# Tuning a nanobody against a DUF2969 protein

Target, a DUF2969 domain-containing protein from Carnobacteriaceae: MGKRNKQIEVEINETKKNTADYTELELVVRKKVIGKIMQKADGPISVEFKTGKKRTARSIDEGIQLIIEDYNLHDE

Starting nanobody: EVQLVESGGGVVQPGGSLRLSCAASGFTFSRAILYWYRQAAGIERELIASIRIGDRTSYADSVKGRFTISRDNSENTMYLQMNSLRAEDTGLYYCVKAGVIISDEGLRWGVWGQGTLVTVSS

A model of the two together, with the target as the first chain:
């Protein structure tokens, strides 16, 4: 009864564009995409925020953190 | 609400086999990235297998060639077939969905099941 404080799940899903040579992940909160992570083969990891802004990340984990930070700043 | 329920654990002799199941609900199963983790007493959780869209799989070196991850999207169930079991495979086995939980306590990786116990003992 009231056992959890407010928790927000960020889903991490592959998109239909994924192939053996291309990774595309969507981060989703309450059915709304809050960012994407993209990587061709072993190449650079690109992060796209929901504003459409892009940058590079050093790893998939860093990309996830960047998108979550962006989400927290805009949805507080 | 995301739910992950593991089953199929038990006691087995070295060299034996077990098949674990993870019944899932509350999310789009076929698009999720899913994992098996395990934890022996006093040791950190170990990622042992993953499965991605198109049934692309990956394994830890410690289980490669002995364990097989699979899933049935029509039944929303993931499996781990464990063959040639060894004493060091003893532990609590978790089904995990890729994701991050944001809470007052910070960020937590994954949505985790409660685990099913595997004991390999002669």
């Amino acid at each position: 009864m009231g056992k959890r404080n407010k928790q927000i799940e960020v889903e991490i899903n592959e998109t239909k564009k994924n192939t053996a040579d291309y990774t595309e992940l969507e981060l989703v909160v309450r059915k709304k995409v809050i960012g994407k992570i993209m990587q061709k083969a072993d190449g650079p990891i690109s992060v796209e925020f929901k504003t459409g802004k892009k940058r590079t990340a050093r790893s998939i984990d860093e990309g996830i953190q960047l998108i979550i930070e962006d989400y927290n700043l805009h949805d507080e | 609400e995301v739910q992950l329920v593991e089953s199929g654990g038990g006691v087995v002799q070295p060299g034996g086999s077990l098949r674990l199941s993870c019944a899932a609900s509350g999310f789009t199963f076929s698009r999720a990235i899913l994992y098996w983790y395990r934890q022996a007493a006093g040791i950190e959780r170990e990622l042992i297998a993953s499965i991605r869209i198109g049934d692309r799989t990956s394994y830890a070196d410690s289980v490669k060639g002995r364990f097989t991850i699979s899933r049935d999207n029509s039944e929303n169930t993931m499996y781990l077939q464990m063959n040639s079991l060894r004493a060091e495979d003893t532990g609590l086995y978790y089904c995990v969905k890729a994701g991050v939980i944001i809470s007052d306590e910070g960020l937590r990786w994954g949505v985790w099941g409660q685990g099913t116990l595997v004991t390999v003992s002669s």

The site follows an acidic target strand, Ile8 to Glu14, with its flanking loops and a helix bearing Ile64, Ile68 and Tyr71. The nanobody's CDR3 pairs with the strand and leans on the helix, while CDR1 and CDR2 surround target Glu14. Numbering is sequential along each chain, not an antibody scheme.

Nothing here is measured: a model predicts every structure and outcome. Each trial changes the parent sequence, meaning the best design so far.

## Trial 1: A98N, G99S, G110N

Q: Binder Ala98 and Gly99 graze the target strand, and Gly110 has no steady contact. What do polar replacements do?

A: The model finds binding about as likely, so the parent sequence stays. Asn98 meets target Ile12, Ser99 hydrogen-bonds to target Glu9, and binder Trp109 reaches the helix, without net benefit.

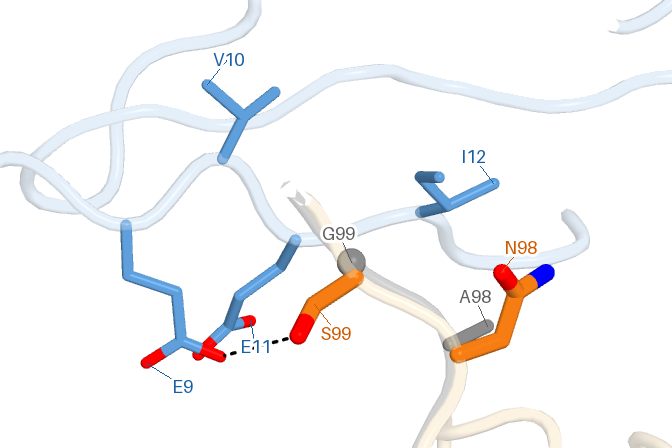
G99S and A98N near target Glu9 to Ile12, with old side chains gray, new ones orange and target residues blue. Here and below, any dashes link polar atoms that lie close in one sampled model; the description keeps to bonds found in a majority of the models.

## Trial 2: I33K, I53K, I102L

Q: Binder Ile33 and Ile53 flank target Glu14, while Ile102 touches target Val10 and Ile68. How do two lysines and a leucine fare?

A: This variant is far less likely to bind, by the model, and has no reliable pose. Nonpolar packing around Glu14 may be worth more than added charge.

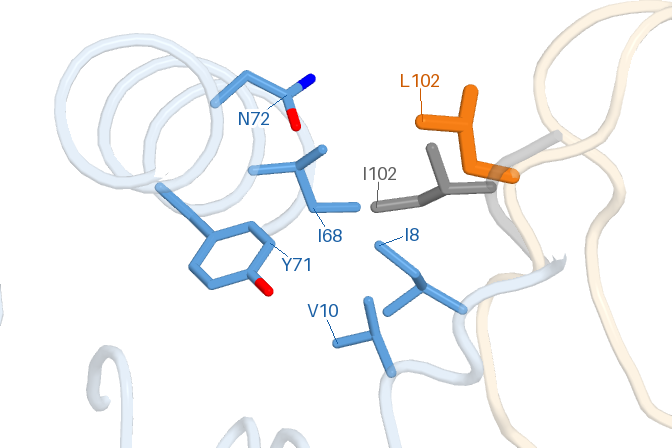
I102L near target Val10 and Ile68, with the variant laid onto the parent's pose.

## Trial 3: I53L, R56G, G99Q

Q: Binder Ile53 touches target Glu14 and Asn18, Arg56 salt-bridges that glutamate, and Gly99 skims the strand. What follows from changing them?

A: Predicted binding becomes much less likely, with no dependable placement. Removing the arginine's charge or crowding the strand could each contribute.

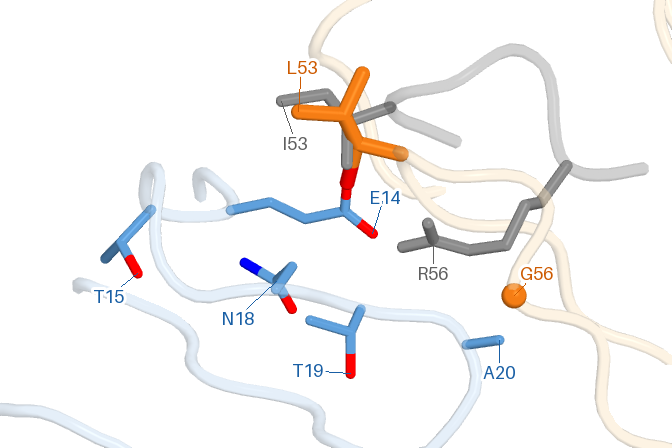
I53L and R56G near target Glu14 and Asn18.

## Trial 4: R52S, I102L, L107E

Q: Binder Arg52 salt-bridges target Glu14, and binder Ile102 and Leu107 share target Ile68. How does this combination compare?

A: The modelled chance of binding hardly moves, and the changes are dropped. Ser52 hydrogen-bonds to target Glu14, Glu107 to target Gln65, and Leu102 adds target Tyr71 to its packing. These contacts may offset those lost.

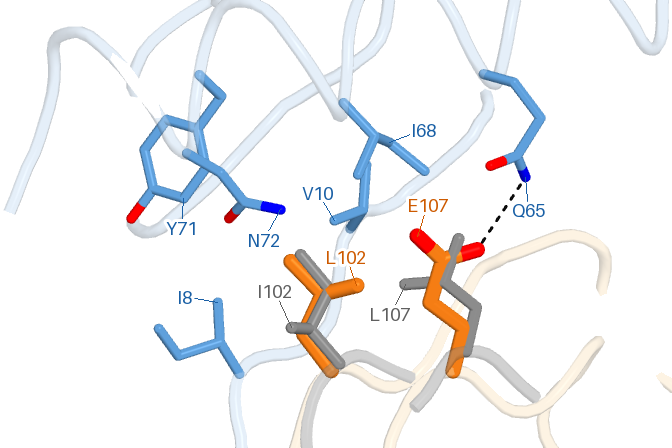
I102L and L107E near target Gln65, Ile68 and Tyr71.

## Trial 5: V100I, S103K, L107T

Q: Binder Val100 and Leu107 rest against target Ile68, while Ser103 brushes target Lys6 and Gln7. What happens when all three change?

A: The model rates binding far less likely and cannot settle on a pose. Extra bulk at 100 or repulsion from target Lys6 are possible causes.

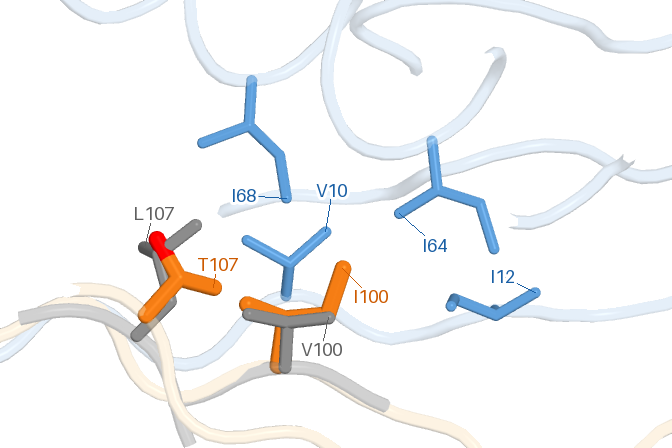
V100I and L107T near target Val10 and Ile68.

## Trial 6: I101S

Q: Binder Ile101 lies across target Gln7 and Glu9. What does a small hydroxyl side chain do here?

A: It makes binding less likely, by the model. Ser101 hydrogen-bonds to Glu9, but binder Lys97 loses its salt bridge to that residue. Isoleucine may both cover the strand and support the charge pair.

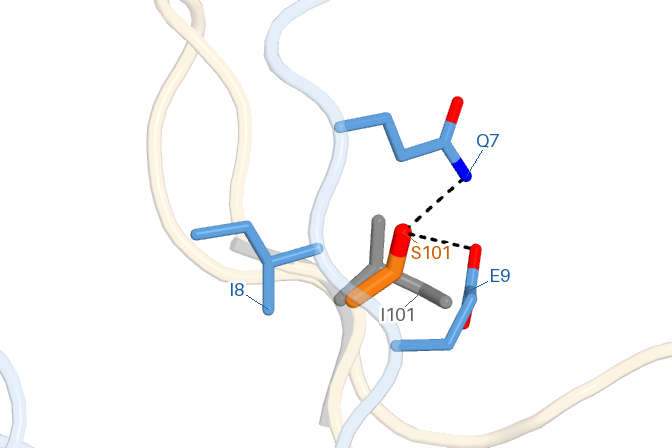
I101S near target Gln7 and Glu9.

## Trial 7: I102L, S103R, R108N

Q: Binder Ile102 sits between target Val10 and Ile68, while Ser103 and Arg108 graze target Gln7. How does replacing them turn out?

A: Binding is predicted to be far less likely, and the pose is uncertain. Since trial 4 tolerates I102L, suspicion falls on the other changes or the combination.

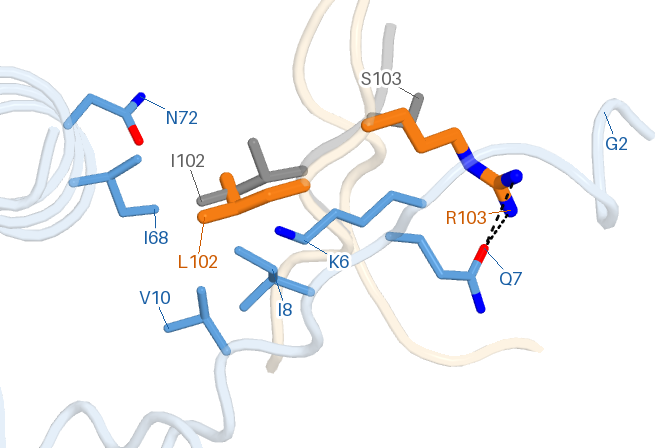
I102L and S103R near target Lys6, Gln7 and Ile68.

## Trial 8: V100W

Q: Binder Val100 pairs its backbone with target Val10 and touches target Ile68. What is the effect of a large aromatic ring?

A: By the model, the variant is much less likely to bind. Trp100 keeps both contacts and adds target Ile64, so the contacts do not explain the drop. The ring may strain the fit between strand and helix.

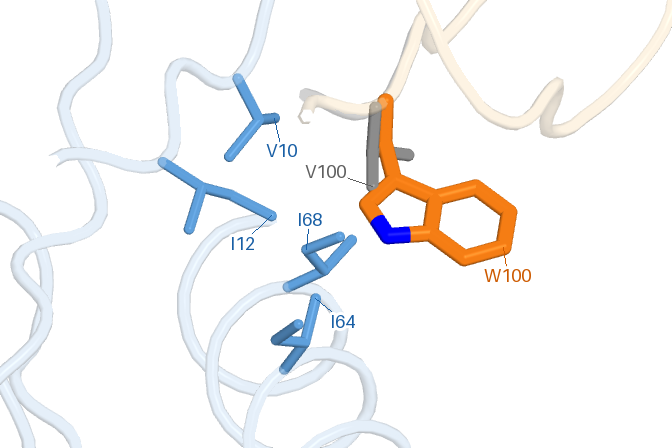
V100W near target Val10, Ile64 and Ile68.

## Trial 9: A98W, G99Y, I102H

Q: Binder Ala98 and Gly99 lightly touch target Ile12, and Ile102 meets target Val10 and Ile68. What do three rings bring?

A: The computed chance of binding falls steeply, with no trustworthy pose. Plausibly, the large rings crowd the strand or histidine is too polar for its patch.

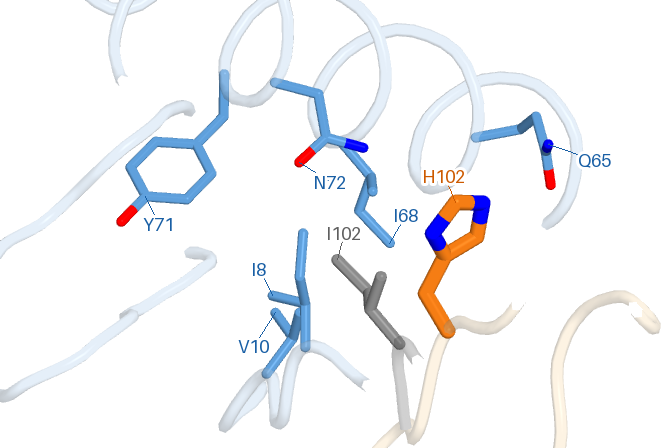
I102H near target Val10, Ile68 and Tyr71.

## Trial 10: I101H, I102F, L107N

Q: Binder Ile101 covers target Gln7 and Glu9, while Ile102 and Leu107 contact target Ile68. How do these replacements perform?

A: They leave binding far less likely in the model. His101 and Phe102 keep their partners, but Asn107 leaves Ile68. Binder Val100 also loses Ile68, and binder Lys97 its Glu9 salt bridge, suggesting a displaced loop.

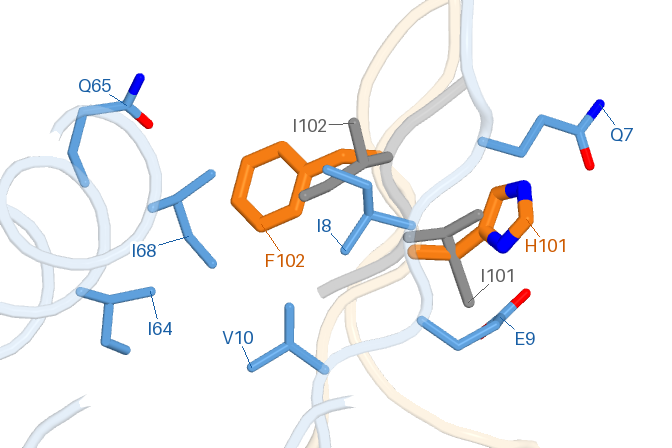
I102F and I101H near target Glu9, Val10 and Ile68.

## Trial 11: G99A

Q: Binder Gly99 just reaches target Val10 and Ile12. What does one methyl group do?

A: The design is more likely to bind, by the model, and becomes the parent sequence. Ala99 presses against target Glu9, while binder Lys97 and Arg31 gain salt bridges to target Glu11 and Glu26, respectively. Alanine may fill a gap and stiffen the loop.

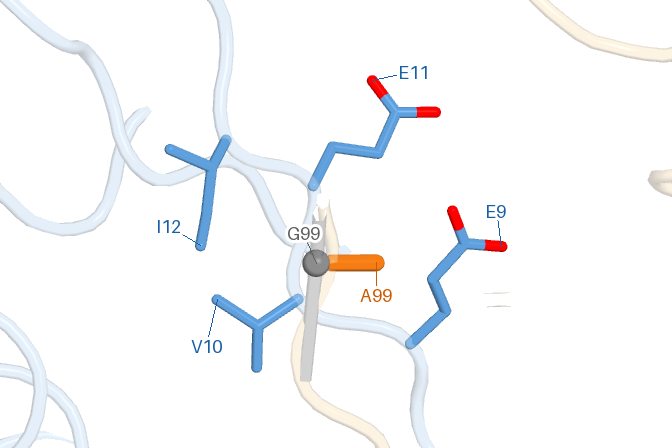
G99A near target Glu9 to Ile12.

## Trial 12: I101H, L107M, R108L

Q: Binder Ile101 spans target Gln7 and Glu9, Leu107 now only brushes target Ile68, and Arg108 grazes Gln7. What comes of this set?

A: The prediction is that binding is much less likely. His101 hydrogen-bonds to Gln7 and Met107 settles against Ile68, but binder Ile102 loses target Tyr71. That loss, or removing Ile101, may outweigh the gains.

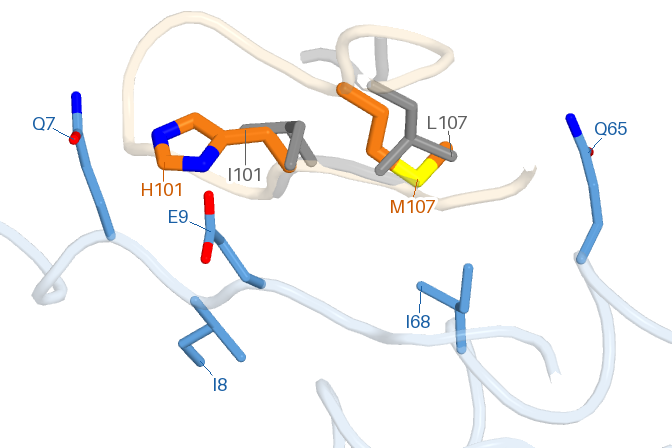
I101H and L107M near target Gln7, Glu9 and Ile68.

## Trial 13: I33S, I101Y, I102N

Q: Binder Ile33 touches target Glu14, while Ile101 and Ile102 line the strand. How do more polar side chains compare?

A: The model judges binding far less likely and finds no convincing pose. Losing three isoleucines probably removes useful nonpolar packing.

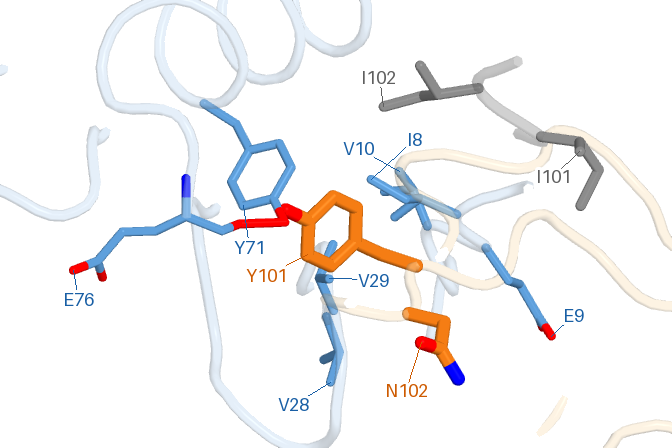
I102N and I101Y near target Glu9, Val10 and Tyr71, with the variant laid onto the parent's pose.

## Trial 14: L107Y

Q: Binder Leu107 makes a glancing contact with target Ile68. What happens with tyrosine?

A: Modelled binding is less likely. Tyr107 contacts Ile68 and hydrogen-bonds to target Asn72, but binder Ile102 again loses target Tyr71. The ring may gain its contacts at a neighbor's expense.

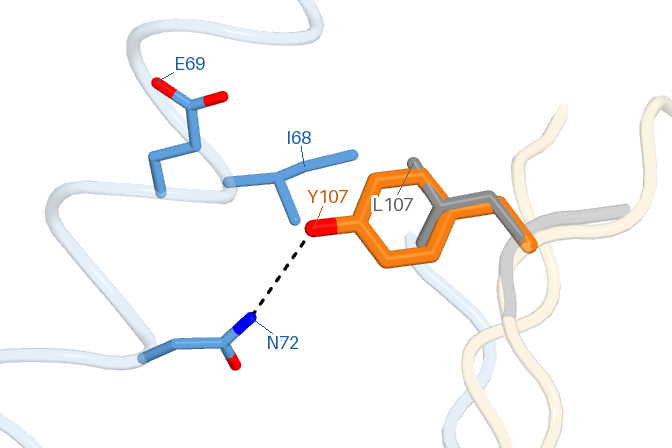
L107Y near target Ile68 and Asn72.

## Trial 15: A32K, I53H, A98L

Q: Binder Ala32 grazes target Asn13, Ile53 contacts target Glu14, and Ala98 skims target Glu11 and Ile12. What do these changes yield?

A: Binding is more likely, by the model, and all three enter the parent sequence. Lys32 salt-bridges Glu11 in place of binder Lys97 and hydrogen-bonds to Asn13. His53 adds target Asn18, and Leu98 rests on Ile12. Longer side chains may exploit underused surface, though no change is tested alone.

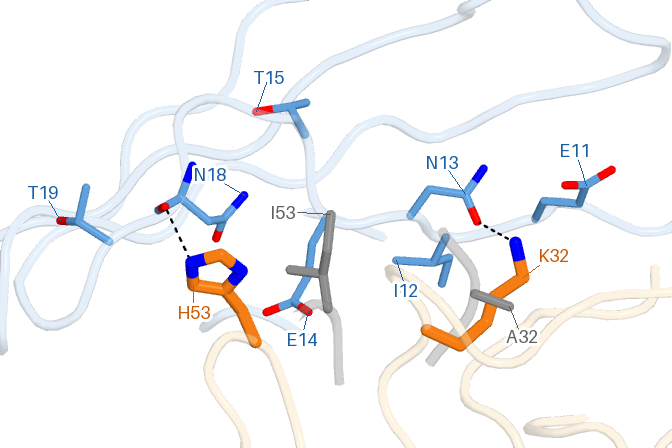
I53H and A32K near target Glu11, Asn13, Glu14 and Asn18.

## Trial 16: R31K, R108E, G110N

Q: Binder Arg31 pairs its backbone with target Glu14 and lies near target Lys16. Binder Arg108 grazes target Gln7, and Gly110 lacks a steady partner. How does changing them play out?

A: The predicted chance of binding rises, and all three carry forward. Lys31 keeps the backbone bond and touches target Asn13 instead of Lys16, perhaps easing repulsion. Glu108 and Asn110 make no lasting contact but could act indirectly.

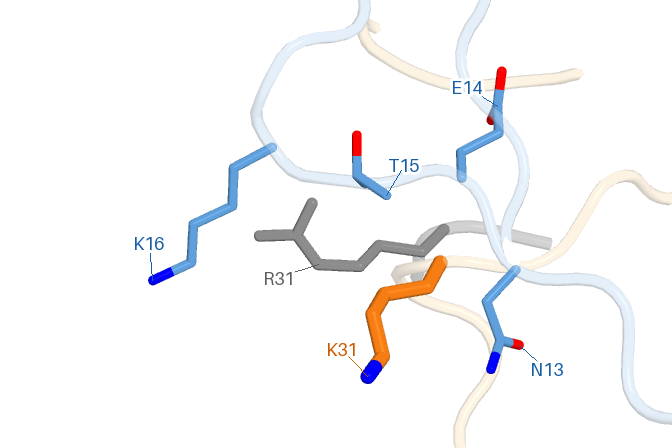
R31K near target Asn13, Glu14 and Lys16.

## Trial 17: K32A, D104E, N110G

Q: Binder Lys32 engages target Glu11 and Asn13, Asp104 brushes target Asn5, and Asn110 has no regular contact. What results from these replacements?

A: The variant is far less likely to bind, by the model. Ala32 merely grazes target Glu14, Glu104 grazes target Lys6, and Gly110 remains unengaged. Losing the lysine's interactions is the likeliest cause, though it is not isolated.

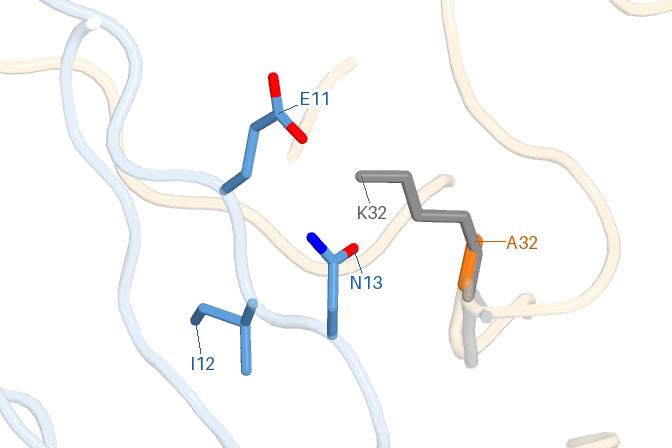
K32A near target Glu11 and Asn13.

## What this target wants

The best design carries R31K, A32K, I53H, A98L, G99A, R108E and G110N. By the model, it is far more likely to bind than the start, with a confidently predicted interface.

Final nanobody: EVQLVESGGGVVQPGGSLRLSCAASGFTFSKKILYWYRQAAGIERELIASIRHGDRTSYADSVKGRFTISRDNSENTMYLQMNSLRAEDTGLYYCVKLAVIISDEGLEWNVWGQGTLVTVSS

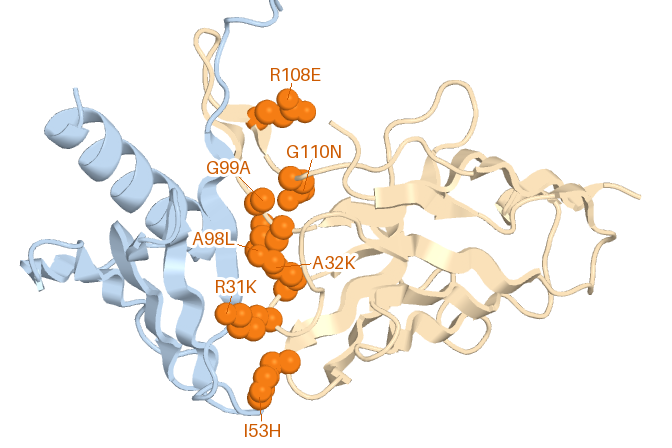
The final complex, with the target pale blue, the binder pale orange and changed side chains as orange spheres.

The predictions favor backbone pairing from binder Val100 and Ile102 to target Val10 and Ile8, with medium aliphatic side chains facing target Ile68. Along the strand, they favor isoleucine at binder position 101 and alanine at 99, with Leu98 covering target Ile12.

They also favor positive partners for the strand's glutamates: binder Lys97 for target Glu9 and Lys32 for target Glu11. Binder Ile33, Arg52 and His53 surround target Glu14, although that arginine appears replaceable.

The predictions argue against tryptophan at binder position 100, serine at 101 and tyrosine at 107. More tentatively, they discourage bulk at 99, polar residues at 33 or 102, and positive charge near target Lys6 or Lys16. An added contact does not necessarily help, especially when an existing one is lost.